Side chain changes in an antibody against a sigma factor region 4 domain

The surface covered by the antibody ran along one helix of the target, around a short acidic loop and onto the next helix, and it also took in a hydrophobic stretch of the C-terminal helix. The target was an RNA polymerase sigma factor 70 region 4 type 2 domain-containing protein from the Parcubacteria group, and the binder was an Fv, a pair of heavy and light variable domains. All structures and binding changes described here came from a prediction of each variant's interface, and none was measured.

Target sequence: MKVSSTYSTILVEPVLGKLSLAYQEVFTLHHESDLTFAEISAQLGKSINTVKSQYRRALLALQKLLT

Starting antibody: VH: QVQLEQSGAEVKKPGSSVKVSCKASGPLLIADAFSWVRQAPGQGLEWMGRINPFNGRPNYAQKFQGRVTFTADKSTATSYMELRSLKSEDTAVYYCARMERQGFFLSMDVWGLGTTVTVSS VL: DIVMTQSPLSLPVIPGEPASISCRSSQSVLLFDVVNRLDWYLQKPGQSPQLLIYLASKRASGVPDRFSGSGSGTDFTLTISRVEAEDVGVYYCLQSFQLPPFTFGGGTKLEIK

This is the structural model for those sequences.
Amino acid sequence: MKVSSTYSTILVEPVLGKLSLAYQEVFTLHHESDLTFAEISAQLGKSINTVKSQYRRALLALQKLLT
Amino acid sequence: QVQLEQSGAEVKKPGSSVKVSCKASGPLLIADAFSWVRQAPGQGLEWMGRINPFNGRPNYAQKFQGRVTFTADKSTATSYMELRSLKSEDTAVYYCARMERQGFFLSMDVWGLGTTVTVSS
Amino acid sequence: DIVMTQSPLSLPVIPGEPASISCRSSQSVLLFDVVNRLDWYLQKPGQSPQLLIYLASKRASGVPDRFSGSGSGTDFTLTISRVEAEDVGVYYCLQSFQLPPFTFGGGTKLEIK
């Protein structure tokens, strides 16, 4: 398996891409669509702790775009 | 390709109310919300508020607080805007728009054709 | 409420020439020091508004690359590199910074000389 210049491998980059989209979704639902974490948990079938963790990771991803 | 179908034009007397509907042609995504925007003749766009169909919670511009009610039904992909105690200055085209995700954020990407409401004595 | 001020109010142009439209907000719309919550809409004569630019600089789907947005914080510009006849209409900026109400600018009418 070959390490690319963008730290991707064939398996790692698709998984990271999917995780980033999931973080974006949770962020959008909470910050933009005004759903509570409990409402997001119910709608997506994720534990509330998973939802909170994904929201925090979305904020970190936004901050990385800054830096 | 979602389209928004709005109810037909209305002529109303001062003091009455009007209820405008807006139906999306396809199922709503969970992030979607409806915005309501009006435009008086010869004037600019005025944001009235929005509603998320999945929690039923509206946000209104302060100018309309107390006179407007938004509702939404996610099962029929429809939002309703009711404006009460109509005055002649409420004569306008009333647009609905669907807020859709653009990356992390929502924008009004899909617009209805508008509903003309005329308030005359 | 955040007040959005556009200039000019009317902008006559000759087809093929560039055009620029300014939008200024009464307070910064730069969210998290990263994201400008500023959208641009075009309303062509007799039509509903359509989204042109979101997040100050991103073109909406299907919008020609002659449209571009720039600026940050309080001062924003929509640029059309080569105006075409189909670009006539009224251009509006909208802020969606943090909390409602979201507010439109007063509009800029682009018209052919």

Numbering runs sequentially along each chain. Antibody residues are marked heavy or light, and unmarked residues belong to the target. Each mutant was made from, and compared with, the best design up to that point, called the template.

In the starting model, heavy CDR-H3 lay across Q24, F27, T28 and E32, while heavy CDR-H2 hydrogen bonded to the backbone from E32 to D34. Heavy CDR-H1 sat by L29, S33, L35 and Q43, and light CDR-L1 met F27, E32, L62 and L66.

The first mutant, heavy I30P + heavy G103I + heavy F105D, was strongly disfavored by the calculation. Heavy I30 had rested on L29, L35 and Q43, heavy G103 had grazed Q24 and T28, and heavy F105 had lain against F27 and E32. The mutant had no reliable placement on the target. An aspartate facing E32 could have been repelled, though any of the three changes might have contributed.

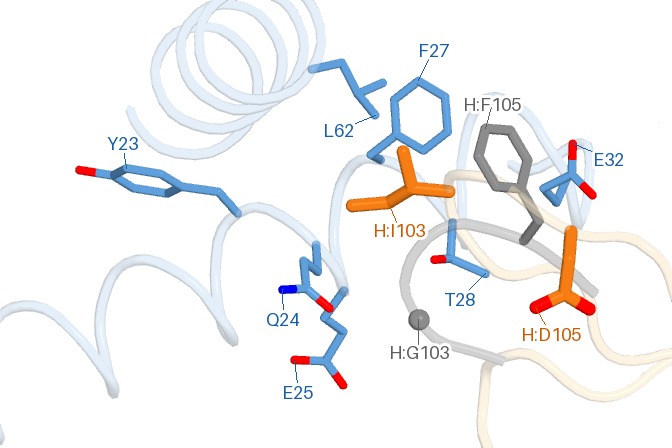
Heavy G103I and heavy F105D are shown near Q24, F27, T28 and E32, with old side chains gray, new ones orange and target residues blue. Dashes in these pictures mark polar contacts in a single prediction; the text counts only contacts that most of the models share.

Heavy N55S + heavy L106G + light V34I came out far behind in the prediction, and its binding geometry was uncertain. In the template, heavy N55 hydrogen bonded to the D34 backbone and light V34 touched L66. Heavy L106 covered T28 and E32, and its backbone bonded to E32. Glycine removes such packing and makes a loop more flexible, a plausible cost that was not tested separately.

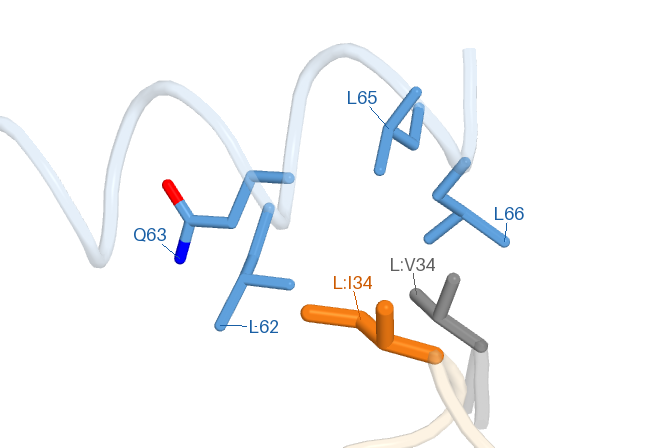
Light V34I is shown beside L62, L65 and L66.

Heavy G103P, on its own, was predicted to be harmful. The glycine had only brushed Q24 and T28, yet with proline the complex could not be modelled with confidence. Glycine permits backbone angles that proline forbids, so this position probably mattered for the shape of heavy CDR-H3, which would also fit the earlier result with isoleucine.

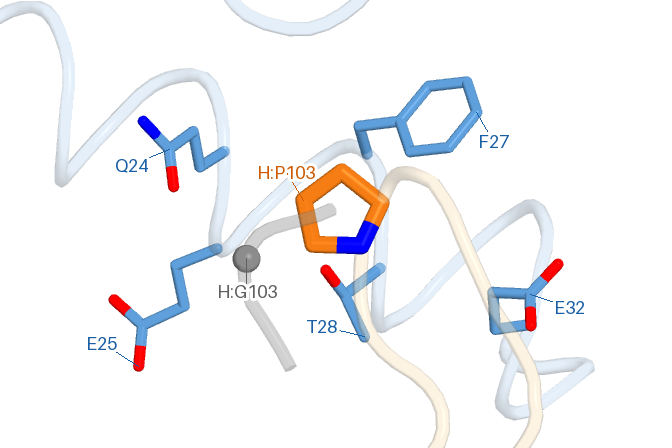
Heavy G103P is shown near Q24, E25 and T28.

The calculation was indifferent to heavy F54Y, and the template kept its phenylalanine. Either ring made only glancing contact with Q43. At the rim of an interface, an added hydroxyl can presumably stay in water at little cost or gain.

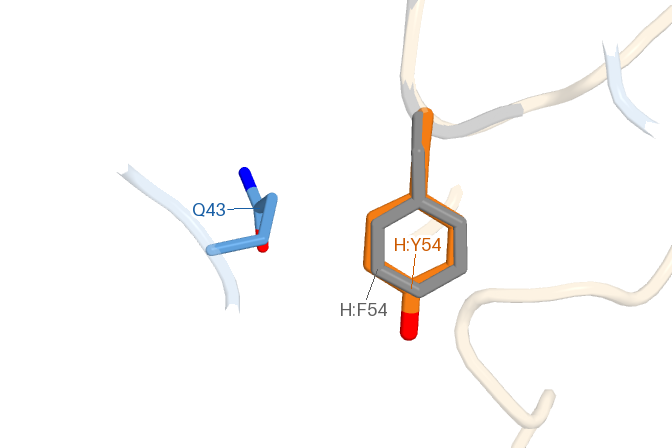
Heavy F54Y is shown next to Q43.

Heavy F104T + light V34W + light R37D was predicted to be very harmful, leaving no dependable model of the complex. Heavy F104 had spread over Q24, F27 and L62, a surface too broad for threonine to cover. Light R37 had formed a salt bridge with E32, where aspartate would set like charges together, and tryptophan added much bulk where light V34 had met L66. The individual costs could not be separated.

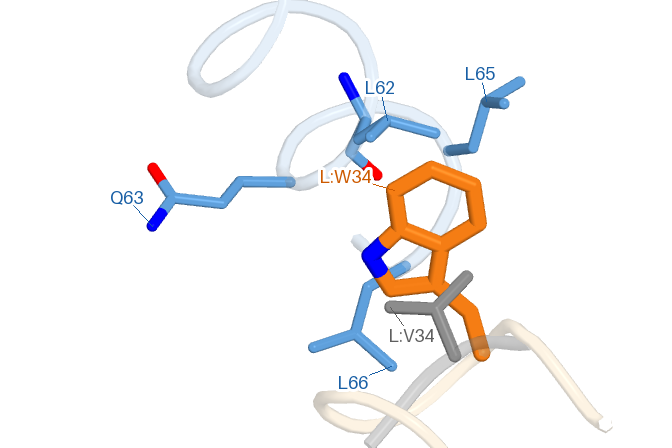
Light V34W is shown with L62, Q63, L65 and L66.

Light F97L came out ahead in the prediction, and this mutant became the template. Neither side chain made a consistent contact with the target from this position in light CDR-L3, so the contacts did not explain the gain. An indirect effect on the neighboring loops was one possibility.

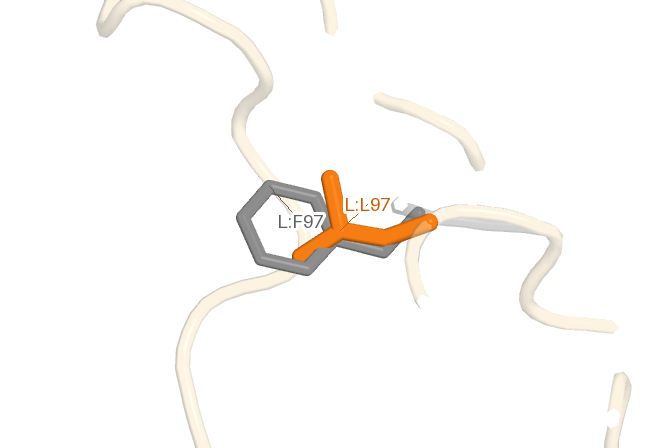
Light F97L is shown with no target residue close enough to be drawn.

The calculation disfavored heavy F104N + heavy F105Y + light V34I. In the new template, heavy F104 lay on L16, Q24 and F27. Asparagine kept the backbone bond to T28 and added a hydrogen bond to Q24, but gave up L16 and F27. Heavy Y105 retained F27 and E32 and reached E13, light I34 touched S8, V12, L62 and L66 in place of V12 and L65, and heavy N55 gained a bond to E39. The new contacts apparently did not make up for the lost aromatic packing, although that change was not isolated.

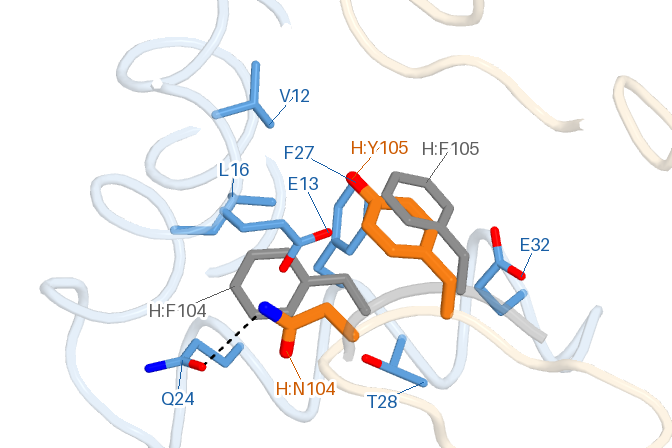
Heavy F104N and heavy F105Y are shown with E13, L16, Q24, F27 and E32.

Heavy R101K + light P100S was favored by the calculation, and both changes were carried forward. Heavy K101 leaned on T28 as the arginine had, and light position 100 had no persistent target contact before or after. The differences lay elsewhere: heavy N55 now touched and hydrogen bonded to E39, light L99 met E32, and heavy R57 lost its salt bridge with D34. This suggested a small resettling of the interface, attributable to neither change alone.

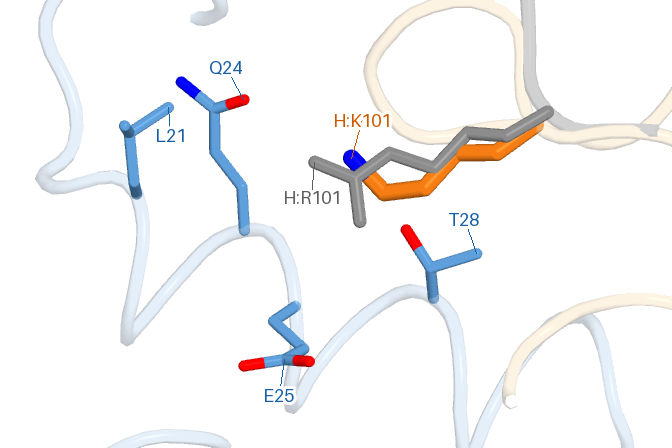
Heavy R101K is shown near Q24, E25 and T28.

With heavy L106S + light V34T, the design fell far behind in the prediction and had no well-defined position on the target. Heavy L106 had packed against E32, and light V34 against V12 and L66. Both replacements put a hydroxyl where a nonpolar group had been, which probably suited these contacts poorly. Like the earlier glycine, serine also left heavy position 106 much smaller.

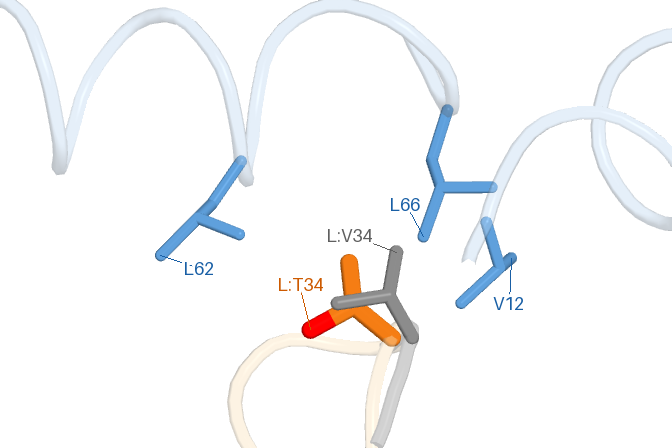
Light V34T is shown among V12, L62 and L66.

Heavy N55D + heavy R57K + light D33Y was heavily disfavored by the calculation, which could not place it reliably. Heavy N55 had bonded to the D34 backbone and to E39 while touching L35. Heavy R57 had bonded to the same backbone and paired with E39, and light D33 had touched L66. Lysine preserved the charge with fewer hydrogen bonding options, while aspartate brought negative charge to an already acidic patch.

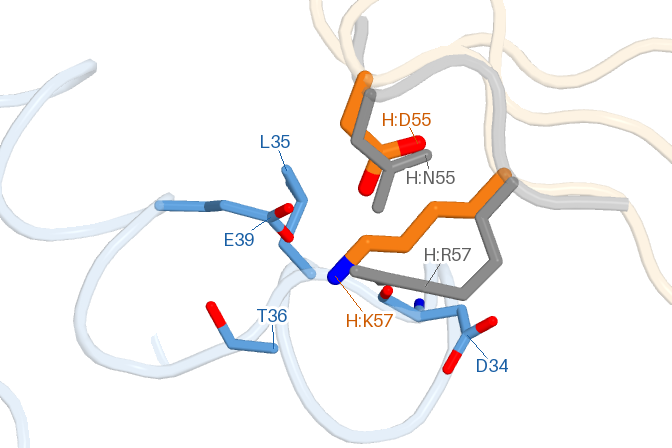
Heavy N55D and heavy R57K are shown facing D34, L35, T36 and E39.

Heavy A31M was predicted to be harmless, but brought no clear gain and was not kept. The backbone bond to S33 survived, and methionine added packing on E25, T28 and L29. Nearby, heavy K101 bonded to Q24 and heavy F104 reached A58, while heavy N55 stopped packing on E39. There was room for a longer side chain, but filling it did not improve predicted binding.

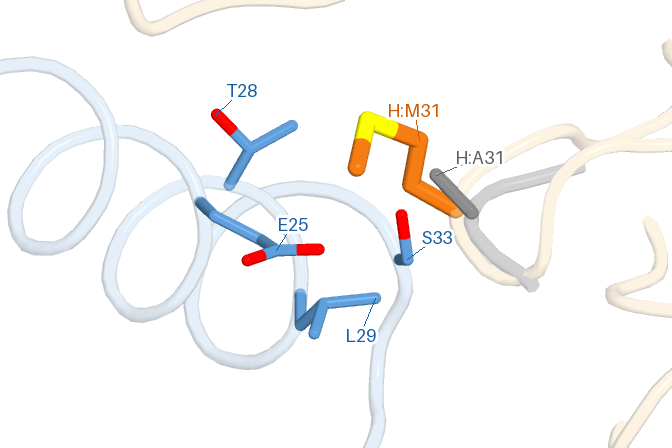
Heavy A31M is shown with E25, T28, L29 and S33.

Tested alone, heavy N55D came out far behind in the prediction. The antibody took up a different pose, in which the aspartate merely grazed S33 and the contacts of heavy N55 with D34, L35 and E39 were gone. The two side chains are nearly identical in shape, but asparagine can donate hydrogen bonds and charged aspartate cannot. Loss of that donor, together with repulsion from D34 and E39, was the likely cause. This change alone could have accounted for the earlier triple mutant that contained it.

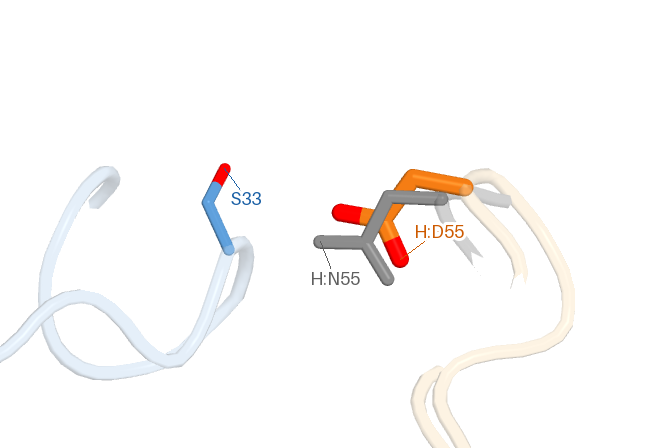
Heavy N55D is shown near S33.

Heavy N52F + heavy N55D + heavy N59E was predicted to do great harm, and no convincing complex emerged. Phenylalanine could not supply the hydrogen bond that heavy N52 had made to the S33 backbone, and glutamate added another acid where heavy N59 had skimmed D34. Because heavy N55D was so costly by itself, little could be concluded about its companions.

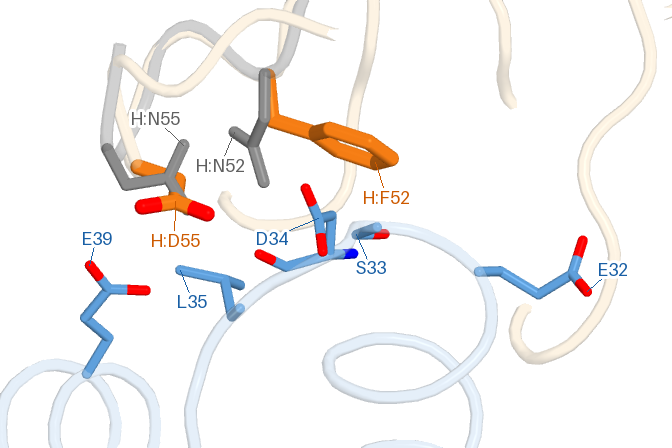
Heavy N55D and heavy N52F are shown along E32, S33, D34, L35 and E39.

Heavy K101R + light D33G + light R37K came out level in the prediction, so the template stood. The restored heavy R101 still lay on T28, light G33 gave up the contact with L66, and light K37 maintained the salt bridge to E32. Unless opposing effects cancelled, either basic residue served at heavy 101 and light 37, and the light D33 side chain was dispensable.

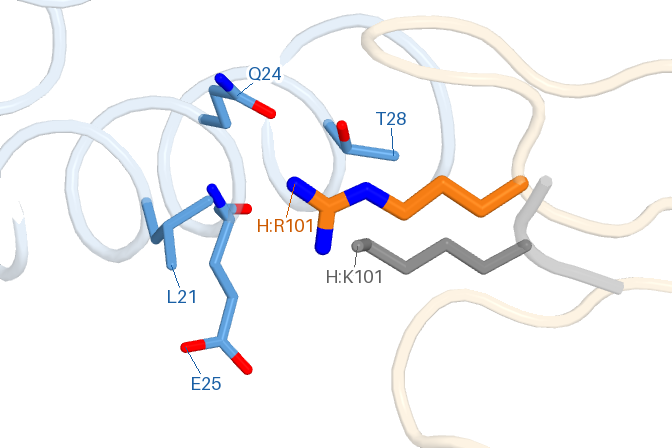
Heavy K101R is shown beside L21, Q24, E25 and T28.

The calculation strongly disfavored heavy R50K + heavy F105Y + light F32Y. Heavy R50 had hydrogen bonded to the E32 backbone, which lysine hardly reached. Heavy Y105 stayed on F27 and E32, whereas light Y32 traded F27 for H31 while keeping L59 and L62. Light Q98 gained a bond to E32, but heavy N55 lost its bond to E39 and light L99 left E32 and D34. The missing backbone bond and the displaced ring were both plausible causes, showing how much apparently conservative changes can rearrange.

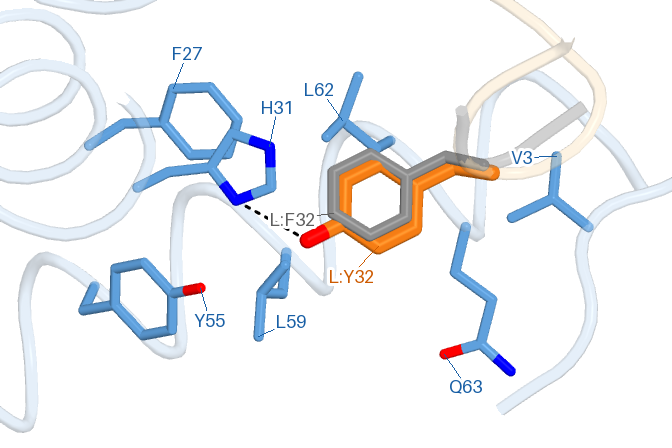
Light F32Y is shown with F27, H31, L59 and L62.

Heavy F104V + light R37G was predicted to be severely harmful, and the pose became unreliable. In this template, heavy F104 covered L16, L19, Q24 and F27. Valine was hydrophobic but probably too short for that span, and glycine removed the charge that light R37 had offered E32. Either loss could have been responsible.

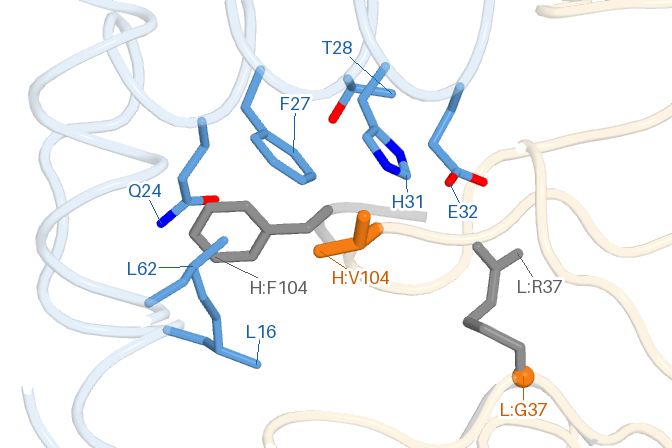
Heavy F104V and light R37G are shown with L16, Q24, F27 and E32.

Heavy N52S + heavy S107A + heavy D109A was predicted to be helpful, and all three changes entered the template. Heavy S52 preserved the hydrogen bond to the S33 backbone with a smaller side chain. Heavy positions 107 and 109 had no lasting target contact in either form. Heavy R57 regained its salt bridge with D34 and heavy K101 bonded to Q24, while heavy N55 let go of E39. Removing an acid may have suited this acidic surface, but no single change could be credited.

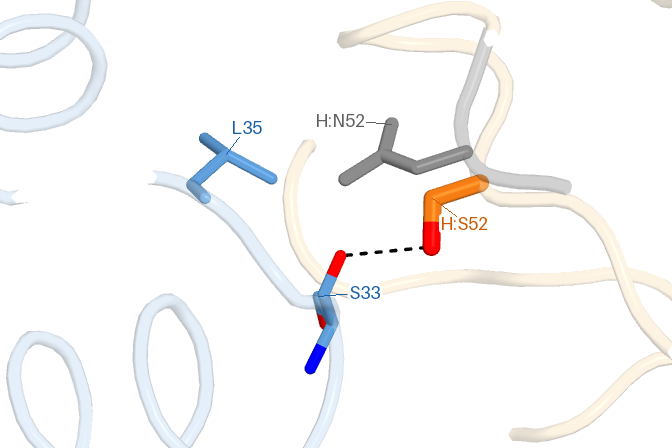
Heavy N52S is shown next to S33 and L35.

Heavy R50S + light V35L finished far behind in the prediction. Serine no longer reached the target, ending the bond from heavy R50 to the E32 backbone. Light L35 packed on V12, whereas the valine had only grazed L62. Heavy S52 also lost its bond to S33, heavy N55 left L35, and light F32 left L59. Together with the lysine result, this suggested that heavy R50 helped anchor the loop, though it was never changed alone.

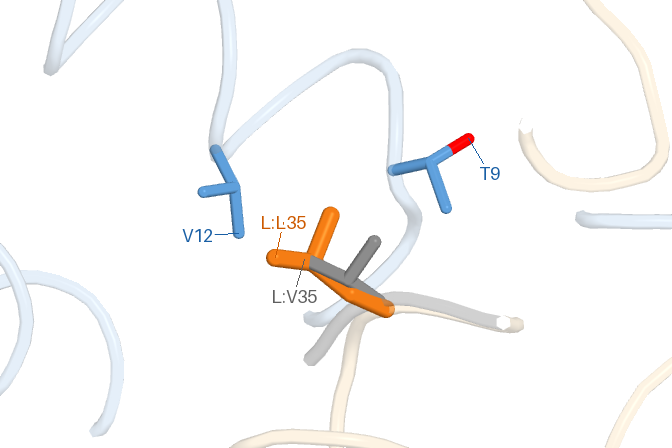
Light V35L is shown near T9 and V12.

The best design overall therefore carried heavy N52S + heavy R101K + heavy S107A + heavy D109A + light F97L + light P100S. It came out far ahead of the starting antibody in the prediction, with moderate confidence in its modelled interface. Four of these six positions had no regular contact with the target.

Final antibody: VH: QVQLEQSGAEVKKPGSSVKVSCKASGPLLIADAFSWVRQAPGQGLEWMGRISPFNGRPNYAQKFQGRVTFTADKSTATSYMELRSLKSEDTAVYYCARMEKQGFFLAMAVWGLGTTVTVSS VL: DIVMTQSPLSLPVIPGEPASISCRSSQSVLLFDVVNRLDWYLQKPGQSPQLLIYLASKRASGVPDRFSGSGSGTDFTLTISRVEAEDVGVYYCLQSLQLSPFTFGGGTKLEIK

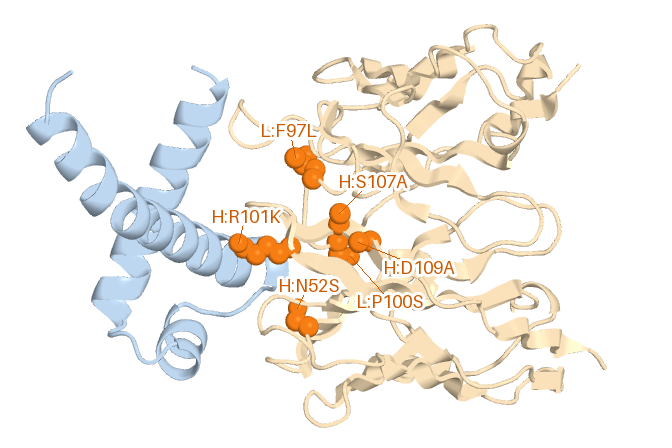
The whole final complex is shown with the target pale blue, the antibody pale orange and the side chains that differ from the start as orange spheres.

For this target, the predictions favored hydrogen bond donors along the backbone from E32 to D34: arginine at heavy 50 and heavy 57, a small polar residue at heavy 52 and asparagine at heavy 55. They also favored positive charge opposite the acids, with heavy R57 facing D34 and E39, and arginine or lysine at light 37 facing E32. Around F27 and L62, the preferred designs kept phenylalanine at heavy 104, heavy 105 and light 32, supported by heavy L106 over T28 and E32 and light V34 on L66. Most of these preferences were inferred from combined changes.

The clearest things to avoid, each predicted to be harmful alone, were aspartate at heavy 55 and proline at heavy 103. Mutants that shrank heavy F104, heavy L106 or heavy R50, or added other acids near E32 and D34, were also disfavored. Extra bulk at heavy 31 or heavy 54 made little predicted difference, and the favored changes left the central contacts in place while adjusting the residues around them.